# Side-chain changes in a minibinder designed against HapK

The target was the REDY-like protein HapK, from the Terrabacteria group.

Target sequence: MAMMVLTRLIPPEKYEEWRATLAAFGGPRREEYTAARTRQGVTRQGVFVEHTSDGPMEIMVMEADDPGRALEMIATSEEPFDVEFRAYLLNTLGLDLSQPPAGPPPEQVLDWTAPARSHA

Starting minibinder sequence: MSERKLTEAEIKSQLKEFVREMRADLDAGKITEDEFFREIASFAAKQHRNSENPDWFFYPVNDDDDQ

Predicted complex (target, then binder):
Amino acid sequence: MAMMVLTRLIPPEKYEEWRATLAAFGGPRREEYTAARTRQGVTRQGVFVEHTSDGPMEIMVMEADDPGRALEMIATSEEPFDVEFRAYLLNTLGLDLSQPPAGPPPEQVLDWTAPARSHA
Amino acid sequence: MSERKLTEAEIKSQLKEFVREMRADLDAGKITEDEFFREIASFAAKQHRNSENPDWFFYPVNDDDDQ
């Protein structure tokens, strides 16, 4: 038994869509969601939102026999639900599971990348 | 406060330790499974805000590497 924890800021303009999608997974689409997570070996999952000064943050906590394998199956499965789920992640959260997570964080390119050092 | 932002390796290590501690409490009946998940989620959100790169998301954390 092992765990995976993911956090990600939700684009503010996508927040309502995000909530509606998760509500559907817990309601009218619950059987599809359950079948997918069962195939992936997920035994328990919680999805939370924390409202922060930087916007809403999704926190996903998952238990599975092998969370890395579960993630790989989510990323590569050709089951219709899983294909749709990956498209949802990309369109709503900008999360592309077909790529490894980005290496270094994006460079800030705003008009004044603040030089943290005044005595350089 | 003089605390620096956390590296990704430090975040993973601290989260792994926290999960181990919370699982011990769960197994002892001190918390429910719902509380277990909520505590882990709350801790992870805090770690994300304290990271060197707060726009990242965390990668898998196993409390045991090979169980």
């Amino acid at each position: 038994m092992a765990m995976m924890v993911l956090t990600r800021l939700i684009p503010p303009e996508k927040y309502e869509e995000w909530r509606a999608t998760l509500a559907a997974f817990g309601g009218p689409r619950r059987e599809e969601y359950t079948a997918a997570r069962t195939r992936q070996g997920v035994t328990r999952q919680g999805v939370f939102v924390e409202h922060t000064s930087d916007g809403p943050m999704e926190i996903m906590v998952m238990e599975a026999d092998d969370p890395g394998r579960a993630l790989e199956m989510i990323a590569t499965s050709e089951e219709p639900f899983d294909v749709e789920f990956r498209a949802y992640l990309l369109n709503t959260l900008g999360l592309d599971l077909s790529q490894p997570p980005a290496g270094p964080p994006p460079e800030q390119v705003l008009d004044w990348t603040a030089p943290a050092r005044s005595h350089a | 406060m003089s605390e620096r932002k956390l590296t990704e390796a430090e975040i993973k290590s601290q989260l792994k330790e926290f999960v181990r501690e919370m699982r011990a409490d769960l197994d002892a009946g001190k918390i429910t499974e719902d509380e277990f998940f909520r505590e882990i989620a709350s801790f992870a959100a805090k770690q994300h805000r304290n990271s060197e790169n707060p726009d990242w998301f965390f990668y898998p954390v196993n409390d045991d590497d090979d169980q």

All structures and binding outcomes were computed from a model of each mutant's interface, and none was measured.

## 1. Lys12Phe, Val61Ile and Asn62Asp

Lys12Phe, Val61Ile and Asn62Asp together left predicted binding essentially unchanged. Position 12, in the binder's first helix, had no lasting contact as either residue. On the binder's strand, Val61 had formed a backbone hydrogen bond with target Met3, which Ile61 lacked in this mutant. Loop residue 62 went from grazing target Ala2 and Met3 to grazing Met1 and Ala2. The binder also shifted, and its Arg49 lost a salt bridge to target Glu50. The contacts did not explain why these losses cost so little. The starting design remained the incumbent.

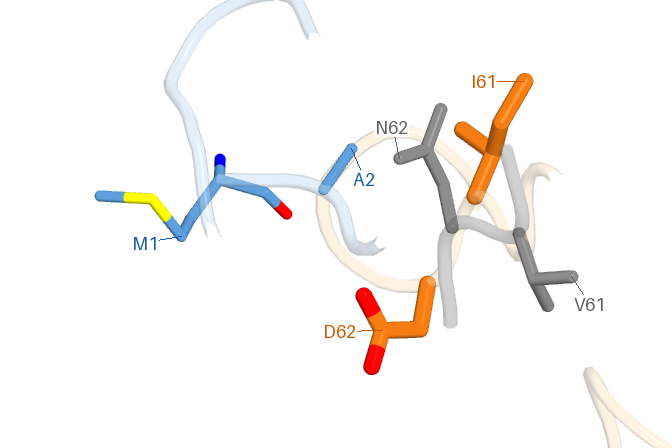
Val61Ile and Asn62Asp near target Met1 and Ala2, with the old binder laid onto the new pose, old side chains gray, new ones orange and target residues blue. Throughout, dashed lines are the polar contacts of just the one model drawn; the description keeps to bonds found in a majority of the models.

## 2. Phe57His and Pro60Phe

The strand changes Phe57His and Pro60Phe were predicted to strengthen binding. Phe57 had only brushed target Leu6, Thr7 and Pro101, whereas His57 made a backbone hydrogen bond with Thr7. Pro60 had lightly touched target Met3 and Met4, while Phe60 packed against Met4 and reached Pro67 and Gly68 in a target helix. Proline lacks an amide hydrogen and fits poorly in many strands, so its replacement may have improved strand pairing while adding a broad nonpolar surface. Neither change was tested alone, and both were carried forward.

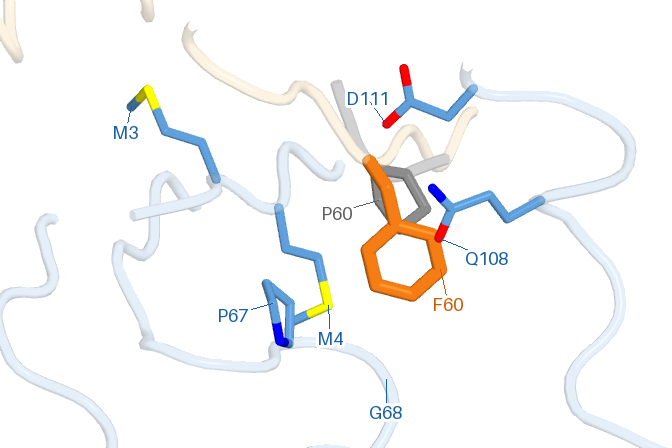
Pro60Phe near target Met3, Met4, Pro67 and Gly68, with the old binder laid onto the new pose.

## 3. Arg49Lys and Asp55Thr

With Arg49Lys and Asp55Thr, predicted binding stayed about level. Lys49, in the binder's second helix, preserved arginine's salt bridge to target Glu50, suggesting that either positive side chain could serve. Loop residue 55 skimmed target Thr7, Arg8 and Leu9 both before and after. The incumbent was retained.

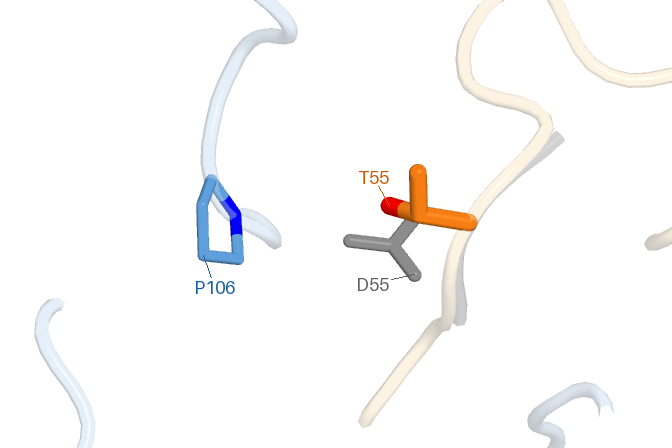
Asp55Thr shown with target Pro106.

## 4. Arg23Leu and Arg38Met

The mutant carrying Arg23Leu and Arg38Met was a poorer predicted binder. Arg23, in the first helix, had formed a salt bridge with target Glu63, but the shorter, uncharged leucine merely grazed target Met1. Met38 still rested on target Phe48, as arginine had. Losing the charge pair was a plausible cause, although position 38 could also have contributed. A new backbone hydrogen bond between binder Asp55 and target Leu9 did not compensate, and the mutant was dropped.

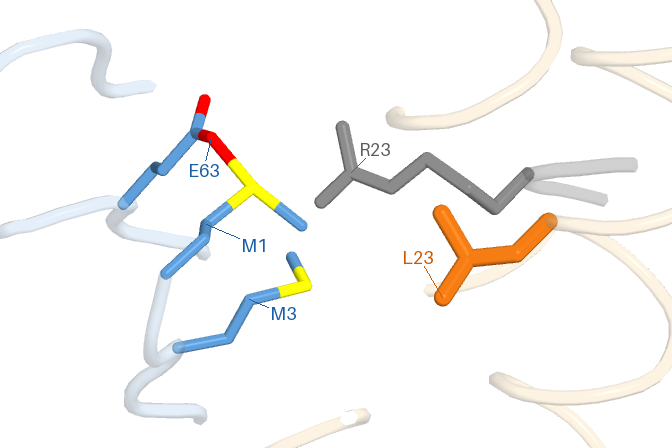
Arg23Leu with target Met1, Met3 and Glu63.

## 5. Phe36Leu, Phe37Pro and Asp55Asn

Combining Phe36Leu, Phe37Pro and Asp55Asn produced a predicted loss, and the incumbent stood. Phe37, in the second helix, had spread across target Arg44, Gln45, Phe48, Val61 and Glu63; proline reached only Arg44 and Val61. Binder Asp34 also lost its salt bridge to target Arg44. Leu36 kept the contact with target Met3 and added Arg44, binder Arg23 gained contact with target Met1, and residue 55 stayed peripheral. Exchanging a broad aromatic ring for a residue that can distort helices seemed the likeliest cause.

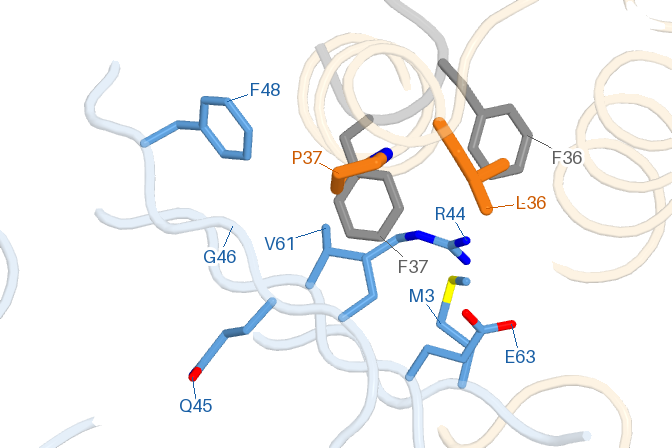
Phe37Pro and Phe36Leu among target Met3, Arg44, Gln45, Phe48, Val61 and Glu63.

## 6. Ala41Asn, His57Trp and Phe60Asn

Ala41Asn, His57Trp and Phe60Asn were predicted to weaken binding severely, and were discarded. The mutant could not be placed reliably on the target, so only the former contacts offered clues. Ala41 had fitted against target Phe48 and Ile59, His57 had paired with the backbone of target Thr7, and Phe60 had covered target Met4, Pro67 and Gly68. Polar asparagine probably suited neither nonpolar patch, and the bulky tryptophan may have disturbed the strand.

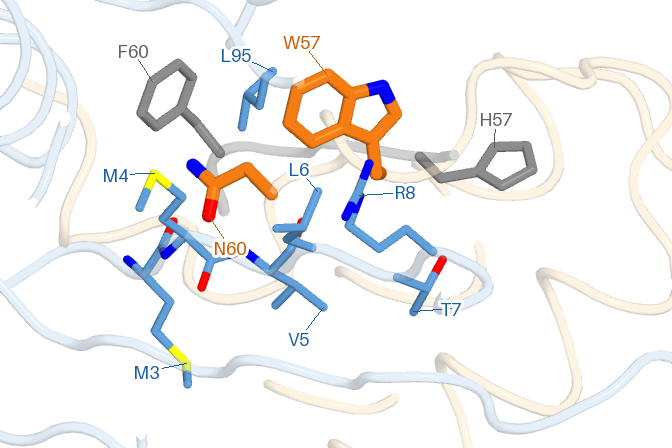
Phe60Asn and His57Trp beside target Met3 through Arg8 and Leu95, with the mutant laid onto the earlier pose.

## 7. Phe36Leu, Ala41Leu and Asp64Ser

A mutant with Phe36Leu, Ala41Leu and Asp64Ser showed a large predicted loss and was rejected. Its position on the target was again uncertain. In the incumbent, Phe36 lay against target Met3, and Asp64 had no stable partner. Leucine preserved the nonpolar character of position 41, so any harm there probably came from size, with little room beside target Phe48 and Ile59. Phe36Leu, already present in another poorer mutant, could not be excluded.

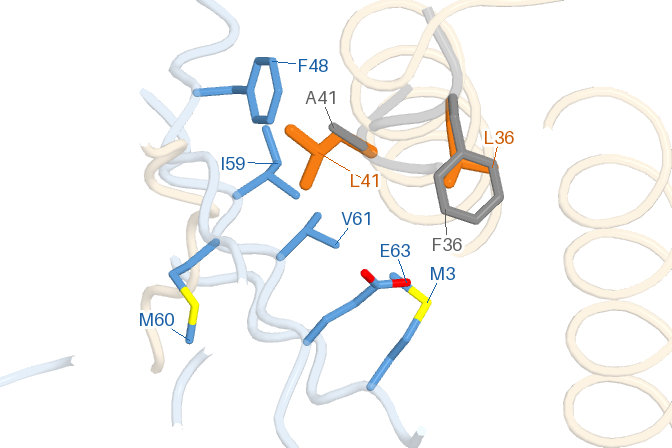
Ala41Leu and Phe36Leu near target Met3, Phe48, Ile59 and Val61, with the mutant laid onto the earlier pose.

## 8. Arg38Met and Ala41Ile

After Arg38Met and Ala41Ile, predicted binding was sharply reduced, and no dependable binding arrangement emerged. Both original residues had leaned on target Phe48, with Ala41 also meeting target Ile59. Isoleucine branches close to the backbone and could have held the helix away from the target's strands. Every larger residue at position 41 had now accompanied a large loss, which suggested a tight fit, although none had been tested alone. The incumbent was kept.

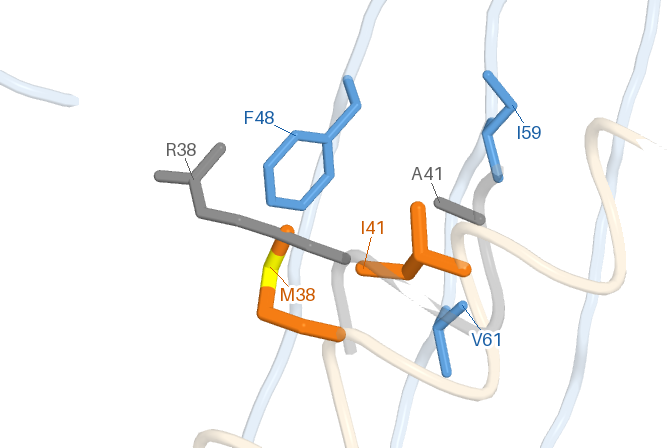
Ala41Ile and Arg38Met with target Phe48, Ile59 and Val61.

## 9. Ser13Arg, Trp56Ile and Phe58Ile

Combining Ser13Arg, Trp56Ile and Phe58Ile gave a predicted gain and a new incumbent. In the loop before the binder's strand, Ile56 kept tryptophan's contacts with target Leu6 and Arg8 and added Leu95. Ile58 retained target Met4 and Leu6 but gave up Leu71. Elsewhere, binder Phe37 gained target Gly46, while position 13 had no persistent contact in either form. Compact, strand-favoring isoleucines may have fitted around target Leu6 better than the aromatic rings, but the individual contributions were not separated.

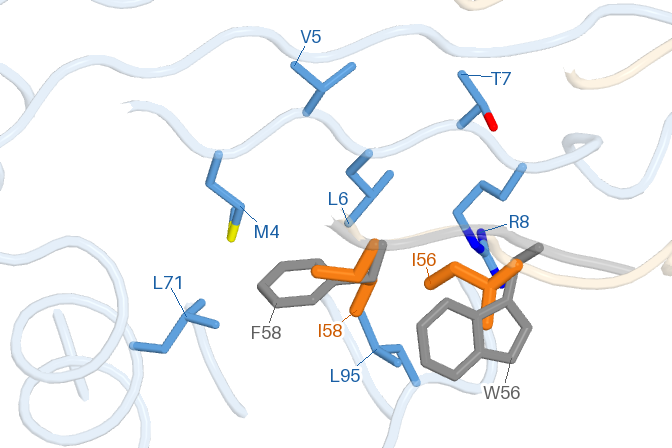
Trp56Ile and Phe58Ile with target Met4, Leu6, Arg8, Leu71 and Leu95.

## 10. Val19Ile, Arg23Ile and Arg38Ser

Val19Ile, Arg23Ile and Arg38Ser made a poorer predicted binder, which was set aside. Val19 had packed against target Met3, whereas Ile19 only brushed target Val5. Ile23 lost the salt bridge to target Glu63 and found no other partner, while Ser38 still met target Phe48. Binder Phe37 exchanged target Gly46 and Glu63 for Met3, and binder Phe36 gained target Met1. As in mutant 4, both arginines had been removed together, so their importance could not be told apart.

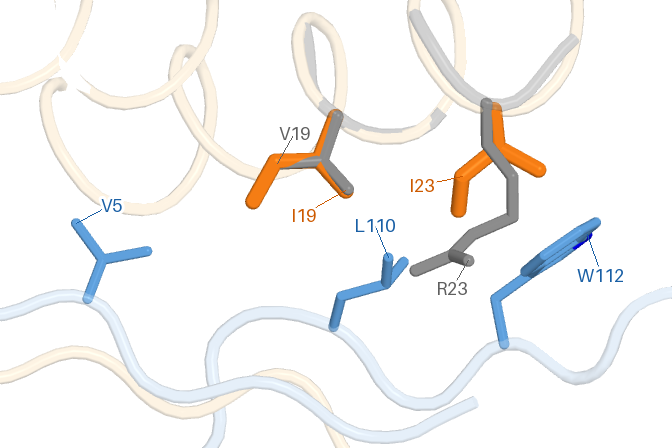
Arg23Ile and Val19Ile with target Val5, Leu110 and Trp112, with the old binder laid onto the new pose.

## 11. His48Ala and Phe60Tyr

His48Ala and Phe60Tyr were predicted to weaken binding. His48, in the second helix, had hydrogen-bonded to target Thr7 and packed against Thr7 and Met57. Alanine kept the packing, but its methyl group could not supply the bond. Tyr60 preserved the contacts of phenylalanine and added target Pro105, while binder Ile56 lost target Leu6. The missing hydrogen bond offered a reasonable explanation, though a cost from the tyrosine hydroxyl remained possible. Neither change was kept.

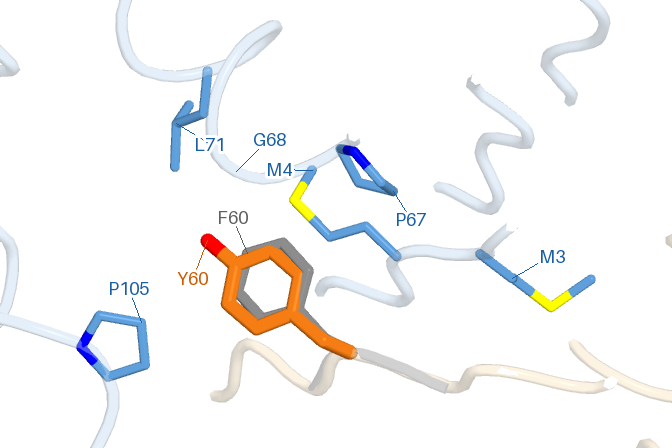
Phe60Tyr near target Met4, Pro67, Gly68 and Pro105, with the old binder laid onto the new pose.

## 12. Leu15Ile and Ala45Leu

Pairing Leu15Ile with Ala45Leu brought a steep predicted loss, leaving the incumbent in place. Leu15 had rested on target Val5, a contact that the differently branched isoleucine did not maintain. Ala45 had met target Ile59, and leucine extended to Glu50 and Met57 as well. Wider contact therefore did not guarantee a better fit. Leucine may have crowded a closely seated helix face, the first helix may have lost useful support, or both.

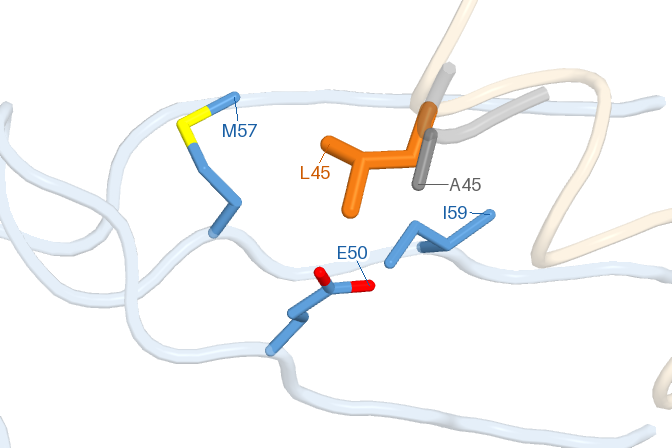
Ala45Leu with target Glu50, Met57 and Ile59.

## 13. Val19Ile and Ser42Arg

Val19Ile and Ser42Arg made no appreciable difference to predicted binding and were not adopted. This time Ile19 kept valine's packing against target Met3, and position 42 engaged the target as neither serine nor arginine. Binder Phe37 again traded target Gly46 and Glu63 for Met3. Because that rearrangement and Val19Ile were tolerated here, the loss in mutant 10 more probably arose from replacing the arginines.

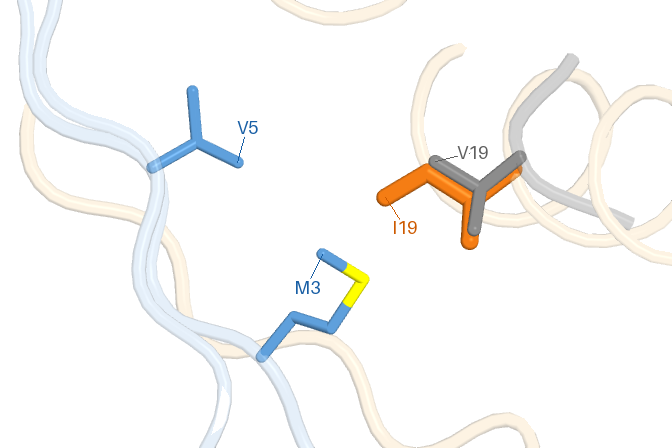
Val19Ile with target Met3 and Val5.

## 14. Val61Ile and Asp63Pro

With Val61Ile and Asp63Pro, predicted binding improved, and the mutant became the incumbent. Ile61 retained the backbone hydrogen bond to target Met3, unlike in mutant 1, and Pro63 touched target Met1 only lightly, as aspartate had. The differences lay elsewhere: binder Asn62 settled against target Ala2, and target Met3 gained binder Phe37 while losing binder Val19. Proline may have stiffened the loop after the strand in a useful shape, but the contacts of the changed residues did not themselves explain the gain.

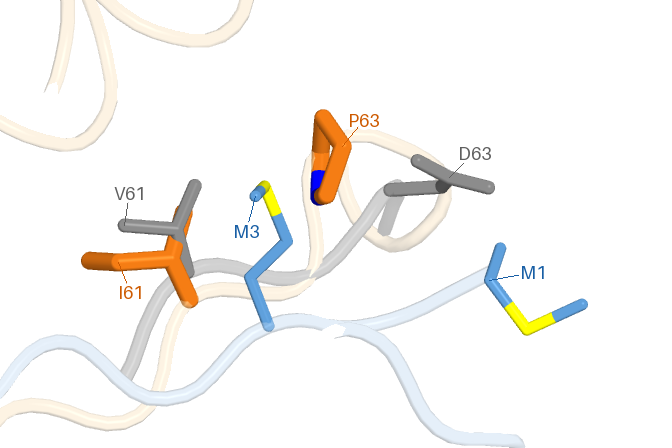
Val61Ile and Asp63Pro with target Met1 and Met3.

## 15. His48Asn and Asp64Glu

The mutant bearing His48Asn and Asp64Glu was a much poorer predicted binder and was rejected. Asn48 reproduced histidine's hydrogen bond to target Thr7 and its packing against Thr7 and Met57. Asp64 had by now acquired a hydrogen bond to the backbone of target Met1, which the longer glutamate lost. This suggested that reach mattered at position 64, although asparagine might also have been an imperfect substitute for the histidine ring.

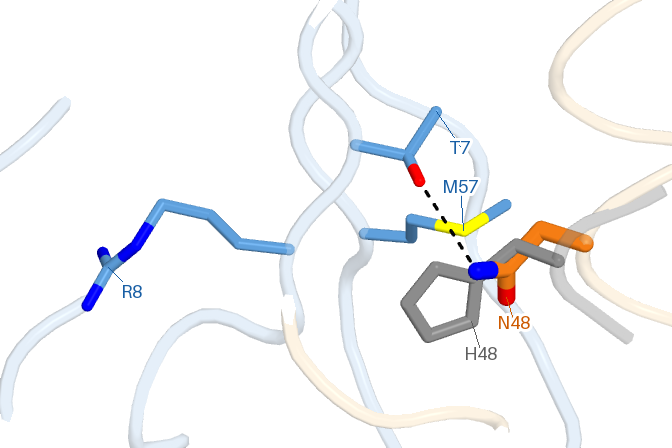
His48Asn with target Thr7, Arg8 and Met57.

## 16. Val19Thr, Arg38Ile and Glu52Met

Val19Thr, Arg38Ile and Glu52Met were predicted to weaken binding greatly, and were not kept. Their own contacts scarcely altered: residue 19 still grazed target Met3, residue 38 still lay on target Phe48, and residue 52 remained unengaged. However, binder Phe37, Ile40 and Asn62 lost their packing against target Phe48, Met3 and Ala2, respectively. Replacing the flexible, helix-favoring Arg38 may have unsettled the second helix. All mutants altered there had fared worse, though always with other changes present.

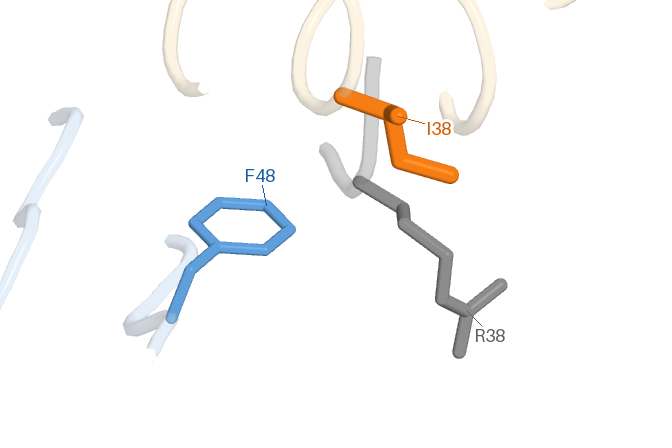
Arg38Ile with target Phe48.

## The final design and the preferences of HapK

Mutant 14 was the best design overall and a far better predicted binder than the start. It carried Ser13Arg, Trp56Ile, Phe57His, Phe58Ile, Pro60Phe, Val61Ile and Asp63Pro, and its interface was modelled with confidence.

Final sequence: MSERKLTEAEIKRQLKEFVREMRADLDAGKITEDEFFREIASFAAKQHRNSENPDIHIYFINPDDDQ

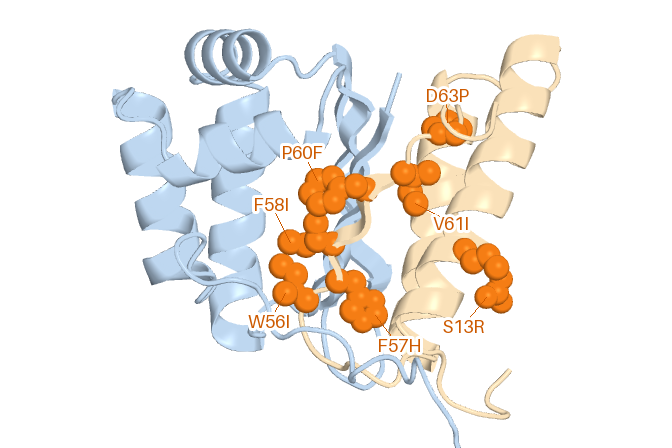
The whole final complex, with the target pale blue, the binder pale orange and side chains that differ from the start as orange spheres.

The predictions favored a binder strand paired with the target's N-terminal strand, with backbone hydrogen bonds from binder His57, Tyr59 and Ile61 to target Thr7, Val5 and Met3. Every gain involved changes in or beside this segment. The preferred combination placed compact hydrophobic residues at binder positions 56 and 58 around target Leu6, and phenylalanine at 60 against target Met4, Pro67 and Gly68. Binder Pro63 and Asp64 followed, the short acidic side chain reaching the backbone of target Met1.

They also favored a closely seated second helix, with Phe36, Phe37 and Ile40 covering the patch around target Met3 and Val61, alanines at 41 and 45 against target Ile59, and histidine at 48 beside target Thr7. Complementary charges flanked this face: binder Glu33 and Asp34 met target Arg44, and arginine or lysine at 49 met target Glu50. Keeping binder Leu15, Arg23 and Arg38 appeared prudent, although the Arg23 salt bridge was not among the final contacts. Since changes always came in groups, these preferences remained inferences. The predictions argued against enlarging either alanine, putting proline at 37 or a small polar residue at 60, replacing His48, and lengthening Asp64.